# Fitting a minibinder to a dienelactone hydrolase domain

This site asks a binder to cover exposed aromatic and aliphatic side chains while accommodating the carboxylates and backbone polar groups scattered among them. Burying a greasy surface is usually favorable, but burying a polar group without a partner has a cost. The target is a dienelactone hydrolase domain-containing protein from Burkholderiaceae, and the site is made mostly of loops, with some helix.

Target sequence: MNAPISAPDTFDITVEGITHDVYRHDVSRQDGIRARILMFPDFDGAASSGAARLAHAYSRTCGAEVLLTDLYGKVDKPDGYDQRADSVIRHAHSHPLETRRRLVSMAAALADQWRARGPLITLGFCFGGTLAFELARADRSISSAISIHGDPSTEAPISMGSTNAEFTMIQGSRDPLIPTESISSYTRECDDAQARWQLIVLGHARHSFTKKEMAGSNWAMRYDAHADEMARAHAAAIVGLHVSRHE

The starting design, a 68-residue minibinder, meets it with four strands and their loops: MSLEEKVKKLVEEIDDVEEAEVFIGKNFVYVLAKSNPDSDSGRPRMLLFKVPVDDPQGEHIERFDLRL

All structures here are predicted, and every effect comes from comparing modeled interfaces rather than from measurement. Mutations are always in the binder, and each mutant is compared with the parent sequence, the best design up to that point.

## The first and fourth strands

The first mutant is V22->A/F64->V. On the first strand, V22 only grazes the target's S217, while F64, on the fourth, rests against target residues Y81, D82 and D86. The predicted effect is weaker binding, and the parent sequence stays. The mutant has no reliable docked position, so its contacts cannot tell us which truncation matters.

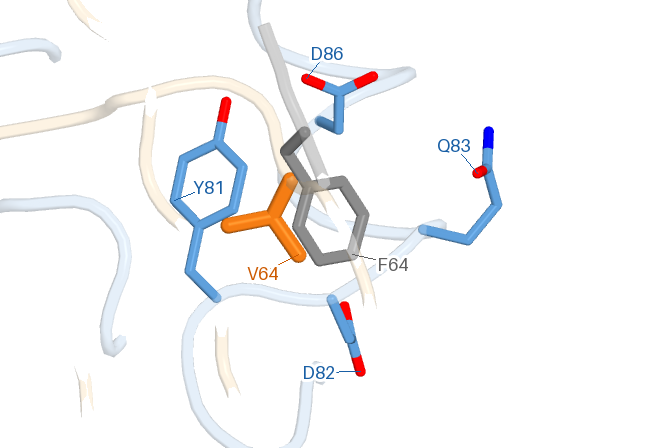
F64->V, overlaid on the parent's pose, near target Y81, D82, Q83 and D86, with the old side chain gray, the new one orange and target residues blue. Only one of the repeated predictions is pictured each time, with dashes for its possible hydrogen bonds; the text goes by what most predictions agree on, which may be fewer bonds.

In G25->D/D65->E, the glycine has no consistent target contact, and D65 hydrogen-bonds through its backbone to target R90. This variant is predicted to perform better and becomes the parent sequence. E65 keeps that bond, and D25 forms a salt bridge with target K211, despite lying near the like-charged target D44. Elsewhere, binder K26 pairs with D44, F28 and Y30 gain packing on target G80 and Y81, and binder R43 loses its contacts. Putting a side chain at position 25 may help seat this edge, though the gain cannot be assigned to one mutation.

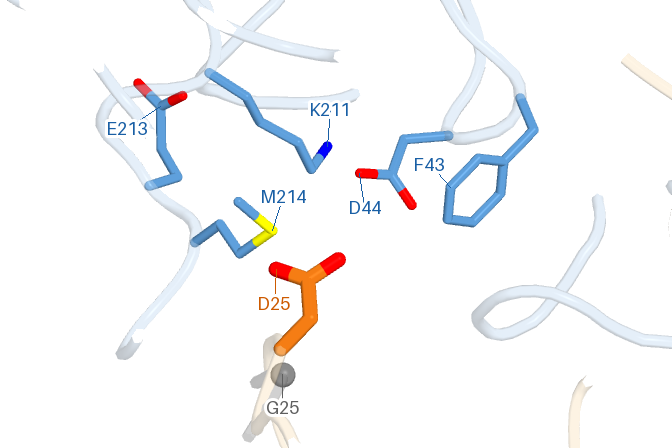
G25->D beside target F43, D44, K211, E213 and M214.

E21->S/F23->A/F64->V shortens three side chains. E21 lies against target N218 and W219 and hydrogen-bonds to the W219 backbone, F23 contacts target M214 and M221, and F64 covers target Y81, D82, Q83 and D86. The model suggests much looser binding, and the mutant is dropped. Again no dependable pose emerges. Removing so much contact surface at once is a plausible cause, but the individual costs are unknown.

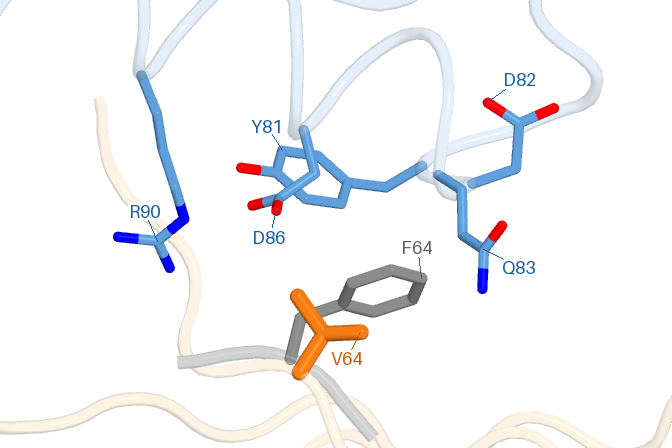
F64->V with target Y81, D82, Q83, D86 and R90.

## The face toward the target's W219

M46->H/P52->K alters the third strand, where M46 leans on target W219 and P52 has no steady partner. Together the mutations are predicted to strengthen binding, and both are carried forward. H46 touches target L177 as well as W219, while K52 makes no lasting contact and Y30 loses its packing on target Y81. A flat imidazole may suit the space beside the indole, or replacing proline may help the strand, since it restores a backbone NH.

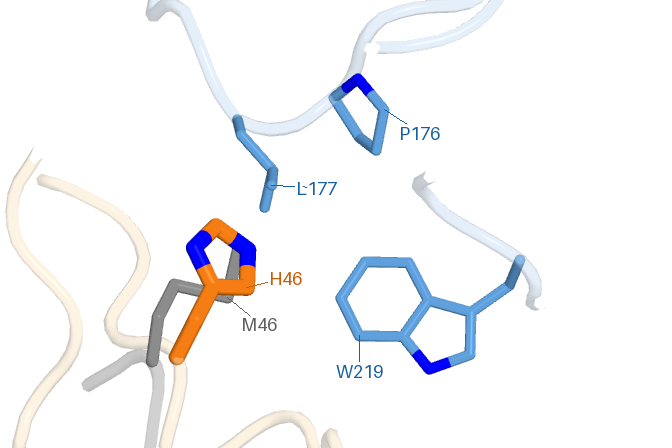
M46->H near target P176, L177 and W219.

Next is E21->L/K26->R. E21 both packs and hydrogen-bonds at target N218 and W219, and the loop residue K26 pairs with target D44. The variant is expected to perform worse than the parent sequence and is not kept. R26 preserves the salt bridge and L21 the packing, but leucine cannot hydrogen-bond to the W219 backbone, and binder E19 loses its own bond to that residue. I suspect this loop needs polar partners as well as cover.

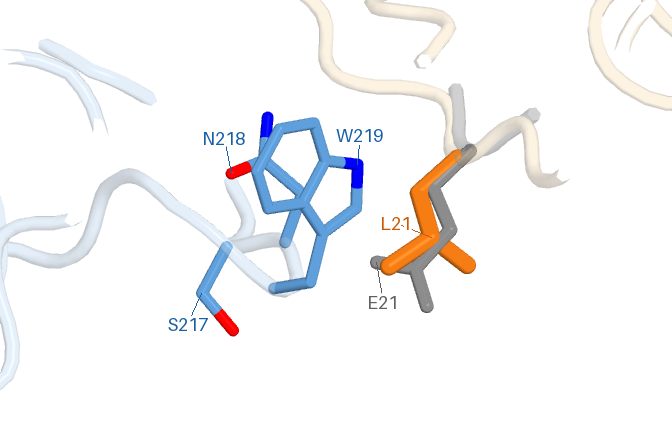
E21->L against target S217, N218 and W219.

F28->H/L32->W changes the second strand, where F28 sits on target D79 and G80, and L32 on target W219. The modeled complex points to far looser binding, so the parent sequence stands. H28 hydrogen-bonds to D79 and binder K52 pairs with it, but W32 contacts target L177 and A220 instead of W219. The E19 bond to W219 disappears, along with the D25 and K26 salt bridges. The bulky indole probably disturbs the fit around the target's own tryptophan.

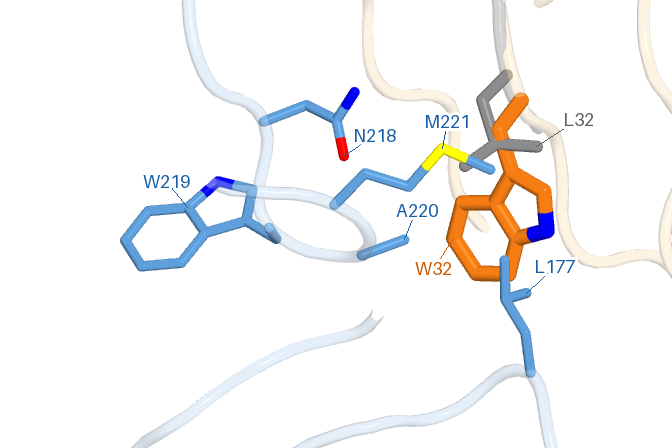
L32->W among target L177, N218, W219, A220 and M221.

F28->N/L32->I replaces the same two residues, the ring over target D79 and G80 and the leucine on target W219. Predicted binding strengthens, making this the new parent sequence. N28 hydrogen-bonds to D79, and I32 keeps W219 while adding target L177 and N218. As in the previous mutant, K52 pairs with D79 and K26 loses its salt bridge. Since both mutants give D79 polar partners, the difference may lie at position 32, where isoleucine is compact and favors a strand.

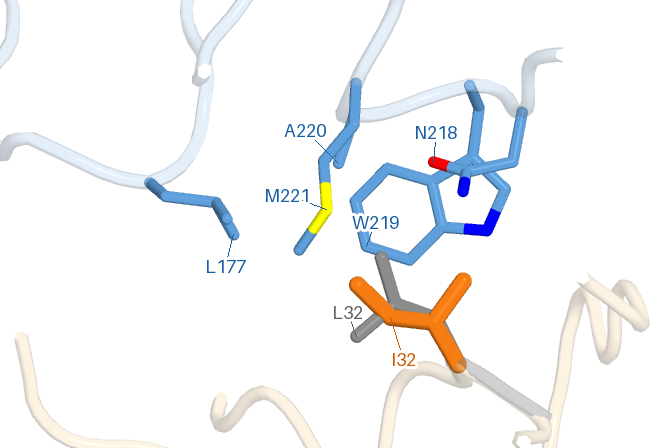
L32->I among target L177, N218, W219, A220 and M221.

## The C-terminal tail and the first strand

In E65->F/L68->N, the glutamate uses its backbone to bond to target R90. The terminal L68 nestles against target C126, L177 and H207, with a backbone hydrogen bond to target H93. This variant is predicted to fare worse and is set aside. Both backbone bonds survive, and N68 trades L177 for target I178. An amide is probably a poor match for this largely nonpolar spot, although losing the negative charge near R90 could also count.

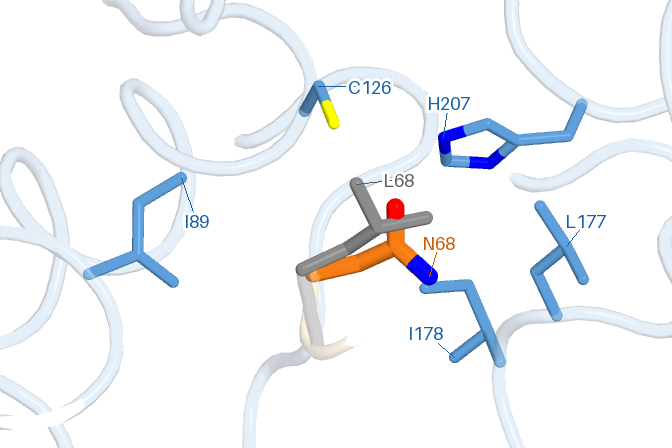
L68->N with target I89, C126, L177, I178 and H207.

L66->Q/L68->Y replaces both tail leucines, L66 on target Y81 and L177, and L68 on target C126, L177 and H207. The model suggests looser binding, and the parent sequence is retained. Y68 keeps the leucine's partners, but Q66 touches only Y81, and binder I32 also slips off L177. Poorer cover of L177 or crowding by the larger tyrosine might be responsible.

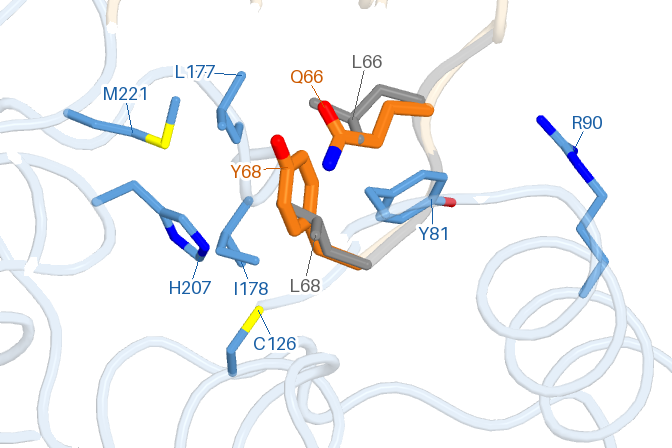
L66->Q/L68->Y near target Y81, C126, L177, I178 and H207.

Back on the first strand, I24->R/D25->L changes a residue that shares a main-chain hydrogen bond with target A215 and the aspartate lying by target K211 and D44. Predicted binding stays about as it is, and neither mutation is adopted. R24 keeps the main-chain bond, while L25 packs against target F43, K211, E213 and M214. That packing, with relief from the repulsion by D44, may offset the lost salt bridge, so position 25 apparently need not be acidic.

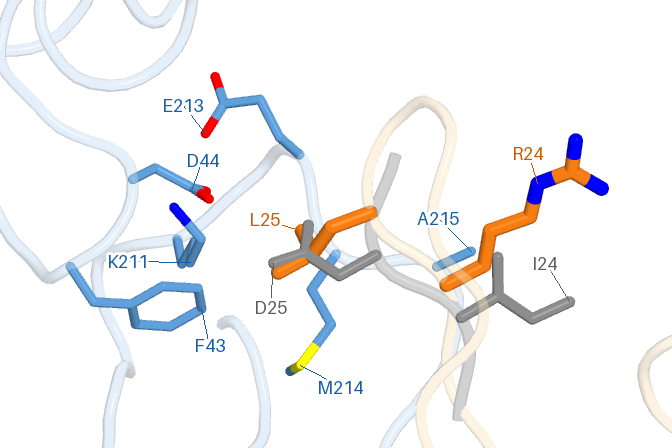
I24->R/D25->L beside target F43, D44, K211, E213, M214 and A215.

I24->E/S39->D/L68->V combines three sites. I24 bonds to the main chain of target A215, the loop residue S39 has no regular target contact, and L68 sits against target C126, L177 and H207. The variant is predicted to outperform the parent sequence and replaces it. E24 and V68 keep their predecessors' partners and D39 gains none, while D25 loses target K211 and I32 loses L177. The contacts do not explain the gain, though they show that a smaller aliphatic residue can fill the terminal position.

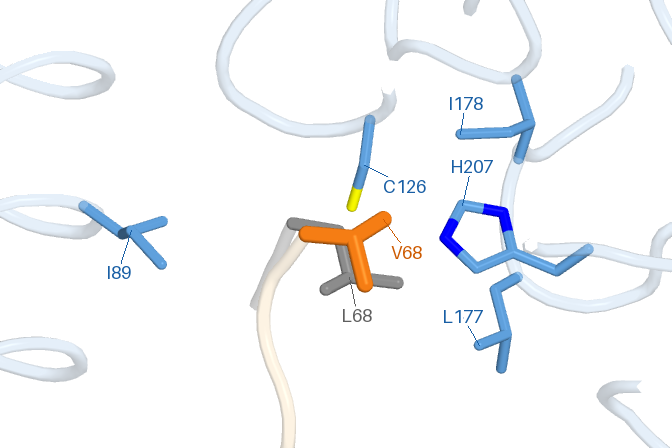
L68->V with target I89, C126, L177, I178 and H207.

## The loops and neighboring strands

In P37->T/E65->D, the loop proline has no stable target contact, and E65 has its backbone bond to target R90. The modeled complex suggests little change in binding, so the parent sequence stays. T37 finds no partner and D65 keeps the bond. Binder R43 regains its salt bridge to target D151 and hydrogen bond to target S182, without net benefit. Either acid seems to serve at position 65, as one might expect for a backbone contact.

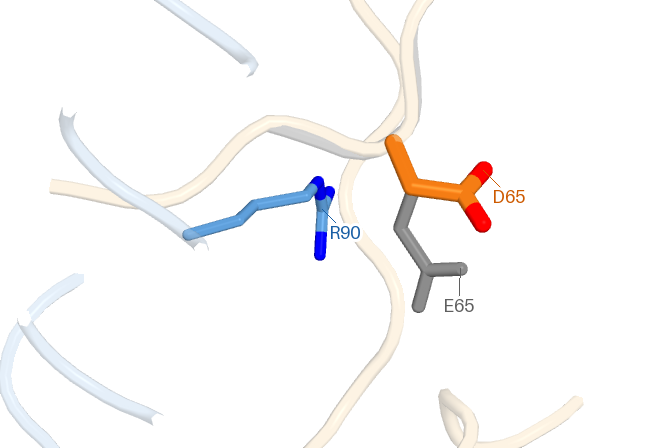
E65->D beside target R90.

E24->A/F64->A trims the glutamate whose main chain bonds to target A215 and the ring covering target Y81, D82, Q83 and D86. Binding is predicted to remain much the same, and the mutant is not taken forward. A24 keeps its bond, A64 touches only Y81, and binder K50 loses its hydrogen bond to the Y81 backbone. The ring thus looks dispensable in this background. The earlier mutants containing F64->V may have suffered from their other mutations, or from valine itself.

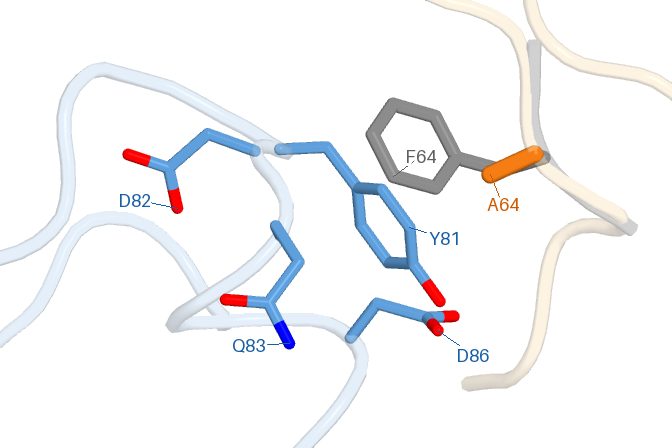
F64->A near target Y81, D82, Q83 and D86.

K34->R/G58->T changes a second-strand lysine lying on target W219 and a loop glycine with no consistent target contact. The variant is expected to perform worse and is discarded. R34 still lies on W219, and T58 has no partner. D25 regains target K211 and Y30 packs on target Y81 again, but N28 loses its bond to target D79 and R67 its packing on target R90. These mixed shifts give no clear cause, though threonine could strain a loop that relies on glycine's flexibility.

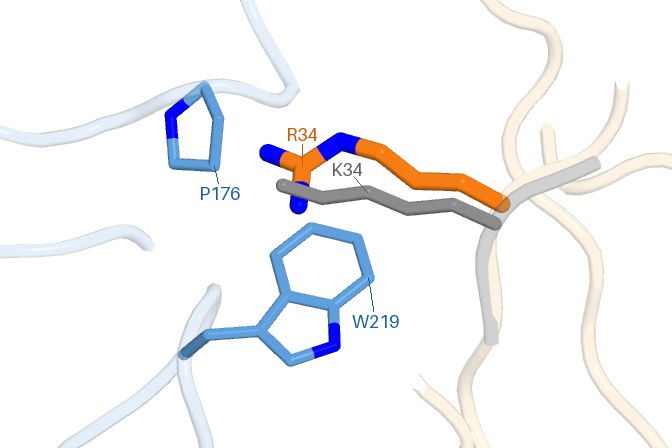
K34->R near target P176 and W219.

E19->D/E65->D/R67->K conserves every charge. E19 and E65 make backbone bonds to target W219 and R90, respectively. R67 packs along target I89, R90 and H93, hydrogen-bonds to H93, pairs with target D151 and bonds through its backbone to target Y81. The model suggests essentially unchanged binding, and the parent sequence remains. The backbone bonds and packing persist, but K67 lacks the H93 bond and the salt bridge. A long basic side chain lying along the helix may be enough here.

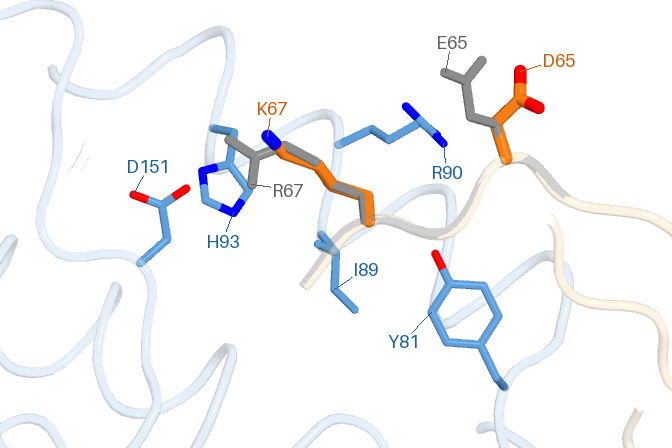
R67->K/E65->D with target Y81, I89, R90, H93 and D151.

## The whole interface

The best design overall comes from the I24->E/S39->D/L68->V mutant and also carries G25->D/D65->E, M46->H/P52->K and F28->N/L32->I. Its interface is confidently modeled, and it is predicted to bind far better than the starting design.

Final sequence: MSLEEKVKKLVEEIDDVEEAEVFEDKNNVYVIAKSNPDDDSGRPRHLLFKVKVDDPQGEHIERFELRV

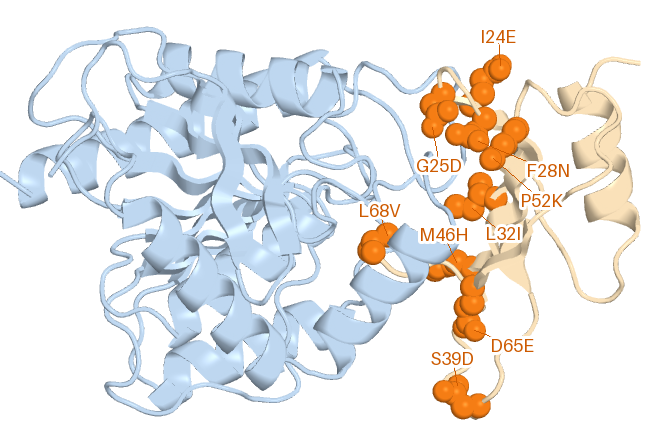
The final complex, with the target pale blue, the binder pale orange and side chains that differ from the start as orange spheres.

Because the mutations came in groups, preferences at single positions remain inferences. The predictions favor surrounding target W219 with a compact aliphatic residue at binder position 32, histidine at 46, lysine at 34 and a hydrogen-bonding glutamate at 21, with F23 on the nearby target methionines. Target D79 appears suited to polar partners such as N28 and K52, while binder Y30, L48 and K50 hold target Y81. In the tail, the models favor leucine at 66, a long basic residue at 67 and a modest aliphatic residue at 68, against target C126, L177 and H207.

Binder positions 19, 24 and 65 contribute backbone hydrogen bonds and tolerate some variation, position 25 accepts aspartate or leucine, and 64 can be alanine. The predictions argue against tryptophan at 32, losing the carboxylate at 21, stripping side chains from the first and fourth strands wholesale, and placing polar or bulky residues at 66 and 68.